Researcher: What are we looking at, and how does the starting design sit on its target?

Modeller: The target is an acyl carrier protein from Streptomyces, a small helical protein that carries growing acyl chains for biosynthetic enzymes. The binder is an antibody Fv, numbered sequentially along each chain. The poses here are computed, and so is every change in binding: it is a structure prediction model's judgement of the interface, with no laboratory test behind it.

Researcher: These are the sequences we begin from.
Target: METVYQMMATTLSEHFGVPEDHIHPDATFEELDVDSLARAEMLAVVEGRLKVTLDQEPGGLTLGEAAARIERLLAGGTGGAATAAAPPPGTGPASLPGPLL
Starting design, heavy-chain and light-chain: VH: EVQLQESGPSLVKPSQTLSLTCSVTGDSVTSNVWSWIRKFPGNKLEYMGYINYIGDTGYHPSLKSRISITRDTSKNQYYLQLNSVTTEDTATYYCASELDDVWGAGTTVTVSS VL: DIVLTQSPATLSVTPGDSVSLSCRASQSVYRVLHWYQQKSHESPRLLIKYATKSDSGIPSRFSGSGSGTDFTLSINSVETEDFGMYFCQQDYKQLDTFGGGTKLEIK

Predicted starting complex, target first:
């Protein structure tokens, strides 16, 4: 099964031409020269594949942190509180209204 | 490796409800995006809808008044219900995993009196 | 709702011919467009994902191109095993949709 990180990495390499050897979990979007438009398009690909709505802009996060945030959101909906106990990398108690715009 | 198998009736009368089961092996029914797709006799494919990781569903607009997709985590299965069928619902029905690009073998359902 | 329009509806060719199949989207799907082959009595088989990336084990005579709204599947030197239906699919943002299909048949 393709993980969220793998979806993000594939999108960056296939859609935006980011060299595969630059793509790793500790890289940030800024370090990869990925602007806000490219990040929004990447989110759209992830949303389409996962059939979810994502509202968080990942600028400033590493790829690993952004992927972990998304996976935590997915796990929180399955009724298992144990998966929600994973430490969130910067998504703390959301100040966001509603279902995580 | 993910494997999917459809089961259900091959013949349904008009106005009845079509009910199909997809049995999943090699993955949890809560760990993927699961879909129902059908192929009409004219070789046209229709994406009917999905159920995602958290149990949320999305349905084709032309079907959303009469379709339901549900799952049973204890049986590792997910289901299609299509109410009020007509002869235009005659098709081969596939279950599929969206993230693995794996399809079941398909089951042909005929709607006729 | 994203409509995918495939053309031509039917393509009659002799083995050895090279062909191109078209898929046009009603709005941009970027590169989130996949190509499937379906032979008689078989389930659909993924050929090309993300417009250009061949799936594992797909013969090199299949290739994909395009982005945005216009996409092409090319088959160089069609073999007898290639006859069947070809579908494009998008899974960008909205519900997946399929094109109407192109039937590749022997002349």
């Amino acid at each position: 099964m393709e993980t969220v990180y793998q979806m993000m990495a594939t999108t960056l390499s296939e859609h935006f031409g980011v060299p595969e050897d630059h793509i790793h979990p500790d890289a940030t979007f800024e370090e990869l020269d990925v602007d806000s438009l490219a990040r929004a398009e990447m989110l759209a690909v992830v949303e389409g594949r996962l059939k979810v709505t994502l509202d968080q802009e990942p600028g400033g996060l590493t790829l690993g942190e952004a992927a972990a945030r998304i996976e935590r959101l997915l796990a929180g909906g399955t009724g298992g509180a144990a998966t929600a106990a994973a430490p969130p990398p910067g998504t703390g108690p959301a100040s966001l209204p509603g279902p995580l715009l | 490796e993910v494997q999917l198998q459809e089961s259900g009736p091959s013949l349904v009368k008009p106005s009845q409800t079509l009910s199909l089961t997809c049995s999943v092996t090699g993955d949890s029914v809560t760990s993927n995006v699961w879909s129902w797709i059908r192929k009409f006799p004219g070789n046209k494919l229709e994406y009917m809808g999905y159920i995602n990781y958290i149990g949320d569903t999305g349905y084709h607009p032309s079907l959303k008044s009469r379709i339901s997709i549900t799952r049973d985590t204890s049986k590792n299965q997910y289901y299609l219900q299509l109410n009020s069928v007509t002869t235009e619902d005659t098709a081969t029905y596939y279950c599929a995993s969206e993230l693995d690009d794996v399809w079941g073998a398909g089951t042909t359902v005929t709607v006729s009196s | 709702d994203i409509v995918l329009t495939q053309s031509p509806a039917t393509l009659s060719v002799t083995p050895g011919d090279s062909v191109s199949l078209s898929c046009r989207a009603s709005q941009s799907v970027y590169r989130v467009l996949h190509w499937y082959q379906q032979k008689s009595h078989e389930s659909p088989r993924l050929l090309i994902k993300y417009a250009t990336k061949s799936d594992s084990g797909i013969p090199s005579r299949f290739s994909g191109s395009g982005s945005g709204t216009d996409f092409t599947l090319s088959i160089n030197s069609v073999e007898t095993e290639d006859f069947g239906m070809y579908f494009c699919q998008q899974d960008y943002k909205q519900l997946d949709t399929f094109g109407g299909g192109t039937k590749l048949e022997i002349k």

Modeller: The heavy-chain covers the target's M1 and the stretch from R49 to K51, with Y53 and I54 reaching L74. Heavy-chain L99 sits among M1, M7, R49 and L50. The light-chain lies over T10, E14, H15, E41 and A44. Charge pairs frame the site: light-chain K53 with target E14, D91 with R49, and D96 with K51.

Researcher: Take two heavy-chain replacements together: Y to E at position 50, in CDR-H2, and D to K at position 100, in CDR-H3. Y50 packs against target K51, while the D100 side chain hydrogen-bonds to the backbone of M1. What happens?

Modeller: The mutant ranks worse, so the starting design remains the best design so far. The model gives no pose it trusts, so the new contacts can't be read. Losing the D100 hydrogen bond may contribute, but the pair doesn't show which replacement does the harm.

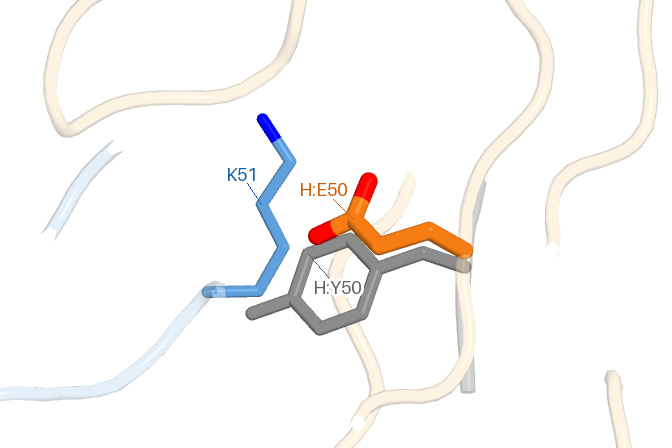
Heavy-chain Y to E at position 50, near target K51, with the old side chain in gray, the new one in orange and target residues in blue. Here and below, any dashes link polar atoms that lie close in one sampled model; only those that persist from model to model count as bonds in the text.

Researcher: Next, light-chain K to Y at position 93, in CDR-L3. K93 only grazes target E47 and G48.

Modeller: It is predicted to be harmless, with no real gain, and isn't carried forward. Y93 makes only light contact with K51 and P93 of the target, and the pose shifts. A side chain at the rim probably has little to lose or win.

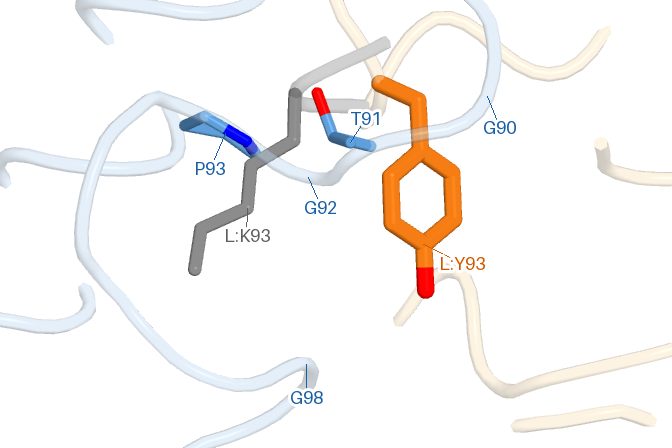
Light-chain K to Y at position 93, with target G90, T91, G92, P93 and G98.

Researcher: Now three at once: heavy-chain N to F at position 32 and N to Q at position 52, plus light-chain R to Q at position 31. N32 brushes target M1, the N52 side chain hydrogen-bonds to the backbone of K51, and R31 does the same to H15 while packing on it.

Modeller: Predicted binding is about level, and the best design so far stays put. Heavy-chain F32 gains packing on E2, M7 and L50, but Q52 holds nothing steadily and light-chain Q31 makes only faint contacts. The pose also moves, and L99 loses M1 and L50. Gains and losses may cancel, though the three effects can't be separated.

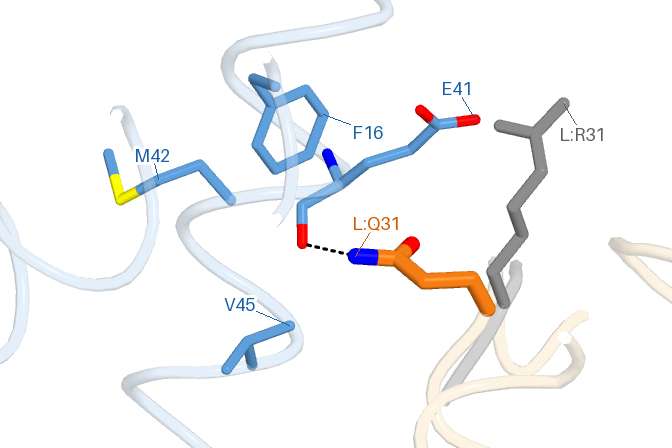
Light-chain R to Q at position 31, with target F16, E41, M42 and V45.

Researcher: Heavy-chain E to Y at position 98, in CDR-H3, comes alone. E98 packs on target K51.

Modeller: This replacement is computed to be unfavorable and is dropped. The predicted pose is too uncertain to describe new contacts. A likely reason is that tyrosine removes a negative charge next to a lysine.

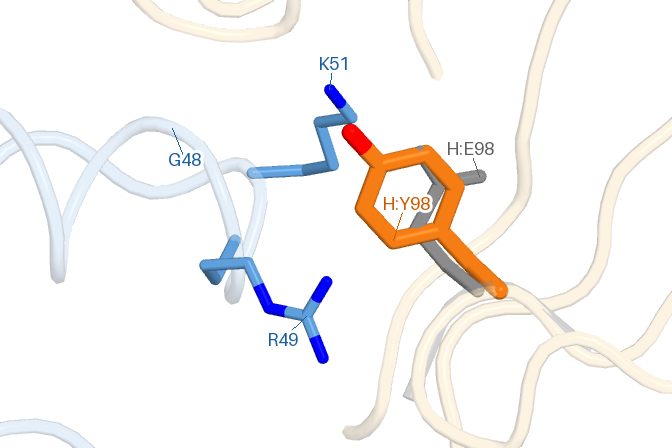
Heavy-chain E to Y at position 98, with target G48, R49 and K51.

Researcher: What if heavy-chain Y53, in CDR-H2, becomes G? The tyrosine packs on target L50 and L74.

Modeller: The calculation neither favors nor disfavors it, and Y53 stays. G53 has no side chain and touches nothing steadily. The lost packing ought to cost something, so the contacts don't explain the level result.

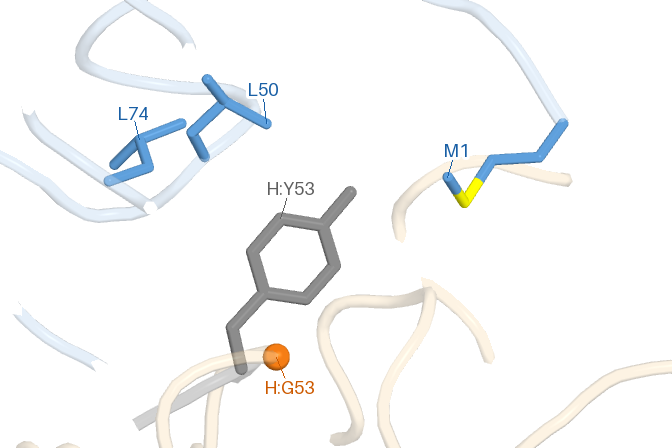
Heavy-chain Y to G at position 53, with target M1, L50 and L74.

Researcher: Heavy-chain Y to D at position 50 is paired with light-chain V to Q at position 32, in CDR-L1. Y50 packs on target K51, and V32 lightly touches V45.

Modeller: The mutant ranks about the same and isn't kept. D50 still packs on K51, and Q32 now packs on V45, in a shifted pose. An acid beside a lysine is plausible chemistry, which may be why aspartate is tolerated here.

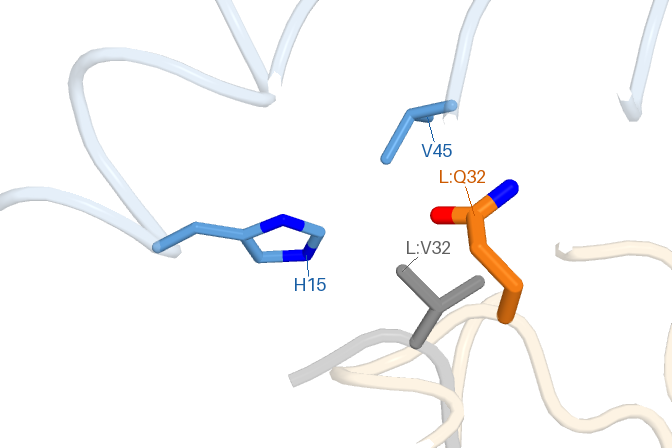
Light-chain V to Q at position 32, with target H15 and V45.

Researcher: Two light-chain replacements now: K to R at position 53, in CDR-L2, and D to G at position 91, in CDR-L3. K53 forms a salt bridge with target E14, and D91 forms one with R49.

Modeller: Together they are predicted to be harmless, and neither is adopted. R53 keeps the salt bridge to E14 and packs on it, whereas G91 merely grazes G48. Arginine preserves the positive charge, which may help offset the loss at 91.

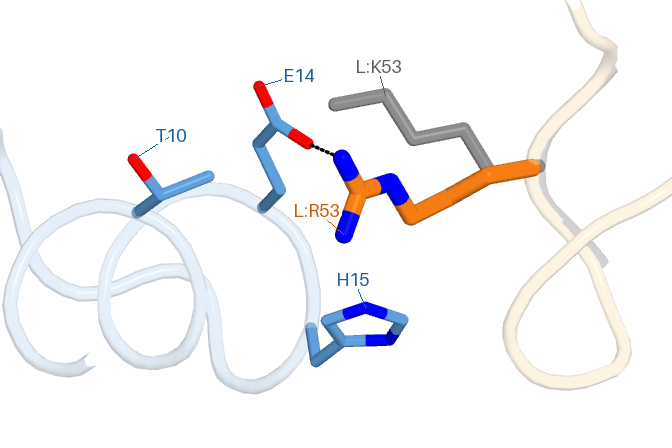
Light-chain K to R at position 53, with target T10, E14 and H15.

Researcher: Then heavy-chain L to V at position 99 with light-chain K to P at position 53. L99 packs on target M1, M7, R49 and L50; K53 pairs with E14.

Modeller: Again there is little change in predicted binding, and the best design so far is unchanged. V99 keeps a backbone hydrogen bond to R49, and P53 has no steady contact. The pose shifts, and light-chain T52 picks up H15, which may compensate in part.

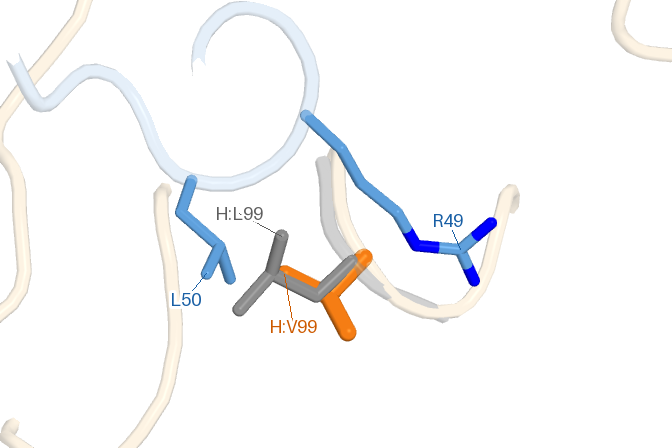
Heavy-chain L to V at position 99, with target R49 and L50.

Researcher: Heavy-chain I to F at position 54 joins light-chain Y to L at position 92. I54 packs on target L74 and G77, and Y92 on A44.

Modeller: This mutant ranks better and becomes the best design so far. F54 keeps both contacts and adds V52, while L92 packs on V45 instead of A44. The larger phenylalanine probably covers more of the greasy surface, but the two replacements share the credit.

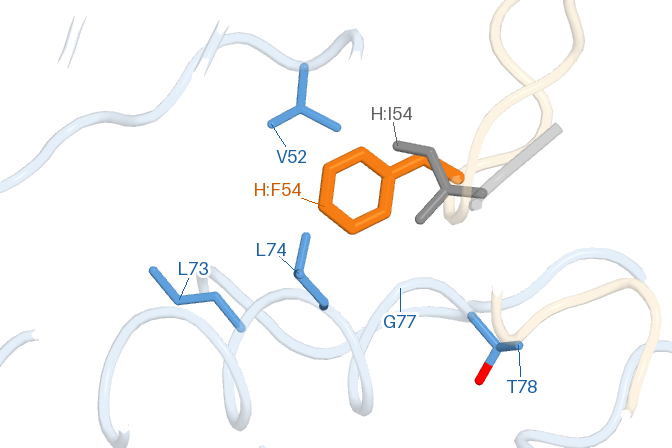
Heavy-chain I to F at position 54, with target V52, L73, L74, G77 and T78.

Researcher: On that background, heavy-chain Y to F at position 53 goes with light-chain T to S at position 52. Y53 now packs on target L74 alone, and T52 skims E14.

Modeller: Predicted binding is stronger, and both replacements are carried forward. The contacts at the two positions hardly change. Phenylalanine lacks tyrosine's hydroxyl, which may suit the neighboring leucine, though serine's share is unknown.

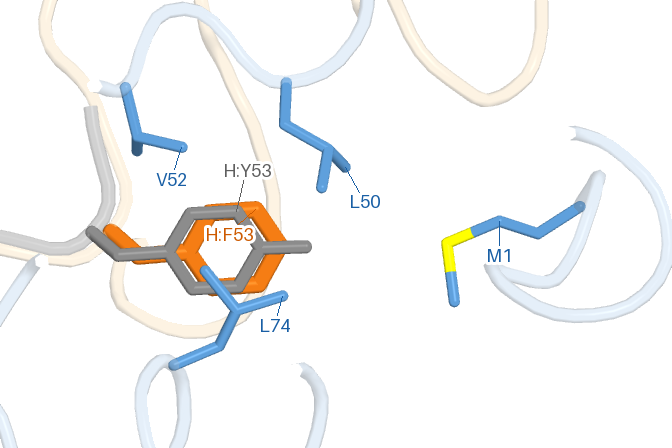
Heavy-chain Y to F at position 53, with target M1, L50, V52 and L74.

Researcher: Light-chain Y to L at position 30, in CDR-L1, is a single replacement. Y30 packs on target H15 and E41.

Modeller: It is predicted to be helpful, so L30 joins the best design so far. L30 keeps H15 but loses E41, and heavy-chain E98 loses its packing on K51. The listed contacts only shrink, so they don't explain the gain.

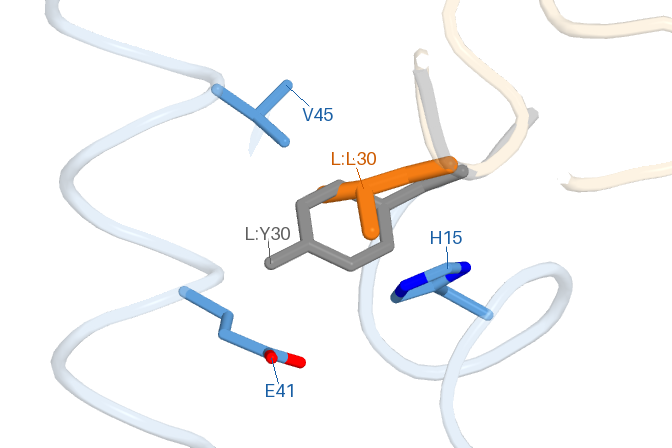
Light-chain Y to L at position 30, with target H15, E41 and V45.

Researcher: Light-chain V to S at position 32, also alone. V32 packs on target V45 by now.

Modeller: The calculation favors it, and S32 is kept. Yet serine just skims V45, and hydrogen bonds from heavy-chain E98 and light-chain Q94 disappear. Here too, the contacts leave the improvement unexplained.

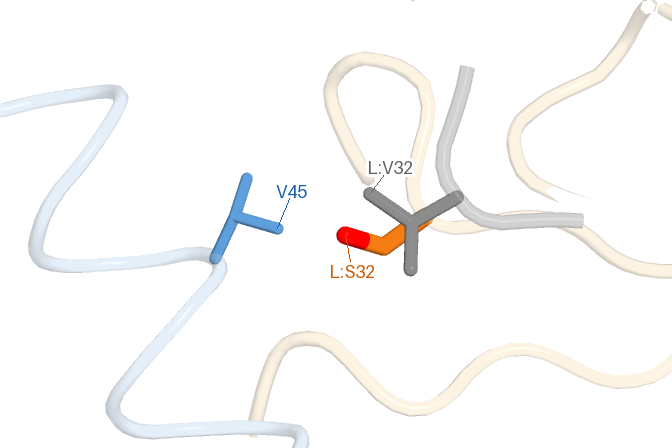
Light-chain V to S at position 32, with target V45.

Researcher: Back to heavy-chain position 53, this time F to L. F53 packs on target L74.

Modeller: That ranks worse, and F53 stays. L53 finds no steady contact, the pose shifts, and L99 lets go of M7. Leucine is greasy too, but it lacks the flat aromatic ring, which may matter here.

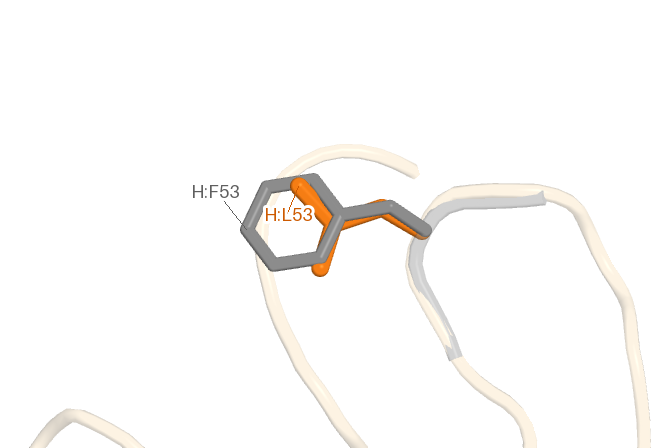
Heavy-chain F to L at position 53, with no target residue close enough to be drawn.

Researcher: Three together: heavy-chain S to P at position 31 and Y to K at position 50, with light-chain L to Y at position 92. S31 grazes target M1, Y50 packs on K51, and L92 packs on A44 and V45.

Modeller: Predicted binding is much weaker, the pose is not trustworthy, and all three are discarded. K50 would put a positive charge near K51, a likely source of repulsion. Still, the blame can't be divided among the three.

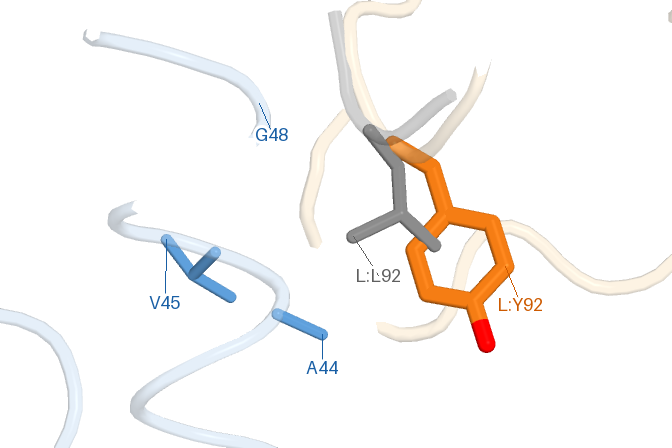
Light-chain L to Y at position 92, with target A44, V45 and G48.

Researcher: Heavy-chain D to S at position 56 and D to Q at position 101 come with light-chain R to F at position 31. Neither aspartate has a steady contact. R31 packs on target E14 and H15, and its side chain forms a salt bridge with E14 and a hydrogen bond to E14's backbone.

Modeller: The mutant ranks better, and all three are carried forward. F31 gives up the salt bridge but packs on T11, H15, F16 and V45; Q101 packs on R49, and S56 still touches nothing. Elsewhere, light-chain K49 gains a salt bridge with E2. The aromatic ring plausibly suits this partly greasy patch, but no replacement is isolated.

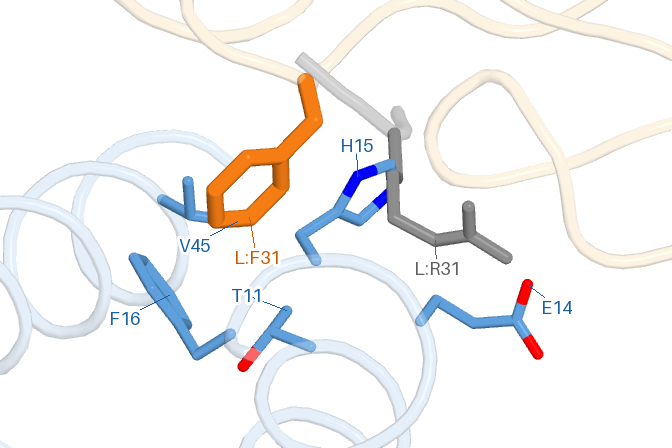
Light-chain R to F at position 31, with target T11, E14, H15, F16 and V45.

Researcher: Which design finishes on top?

Modeller: This last mutant does. It ranks far better than the starting design, and its interface is predicted with confidence.
Final design, heavy-chain and light-chain: VH: EVQLQESGPSLVKPSQTLSLTCSVTGDSVTSNVWSWIRKFPGNKLEYMGYINFFGSTGYHPSLKSRISITRDTSKNQYYLQLNSVTTEDTATYYCASELDQVWGAGTTVTVSS VL: DIVLTQSPATLSVTPGDSVSLSCRASQSVLFSLHWYQQKSHESPRLLIKYASKSDSGIPSRFSGSGSGTDFTLSINSVETEDFGMYFCQQDLKQLDTFGGGTKLEIK

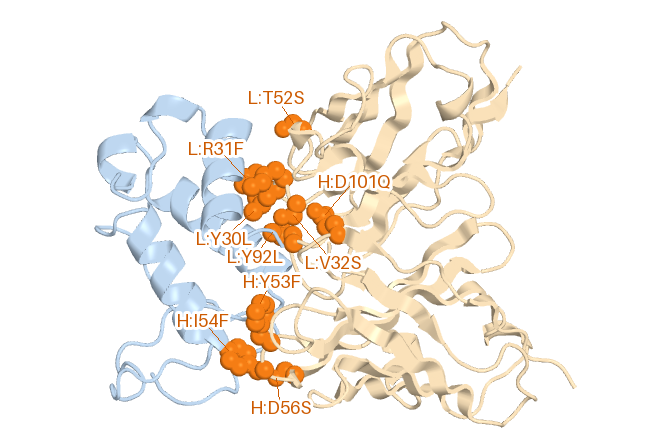
The whole final complex, with the target in pale blue, the binder in pale orange and the side chains that differ from the start as orange spheres.

Researcher: So what does this target want from a binder?

Modeller: The predictions favor aromatic side chains at heavy-chain 53 and 54, over V52, L73 and L74. At 53, phenylalanine beats leucine in a direct comparison, although glycine in place of the original tyrosine costs nothing. Support for F54 comes only from a paired mutant.

Around K51, they favor keeping heavy-chain E98, since tyrosine there does harm on its own. At heavy-chain 50, tyrosine serves well and aspartate is tolerated, while glutamate and lysine appear only in losing combinations; adding positive charge there looks risky. Heavy-chain D100 is worth keeping for its hydrogen bond to M1, though its loss is never tested alone.

On the light-chain, leucine at 30 and serine at 32 are each favored singly, for reasons the contacts don't reveal. Leucine at 92 and phenylalanine at 31 suit the surface around V45, but both rest on combined replacements. Light-chain K53 can pair with E14, yet changing it, always alongside another replacement, costs little. The main things to avoid are losing the acid at heavy-chain 98 and trading the aromatic ring at heavy-chain 53 for leucine.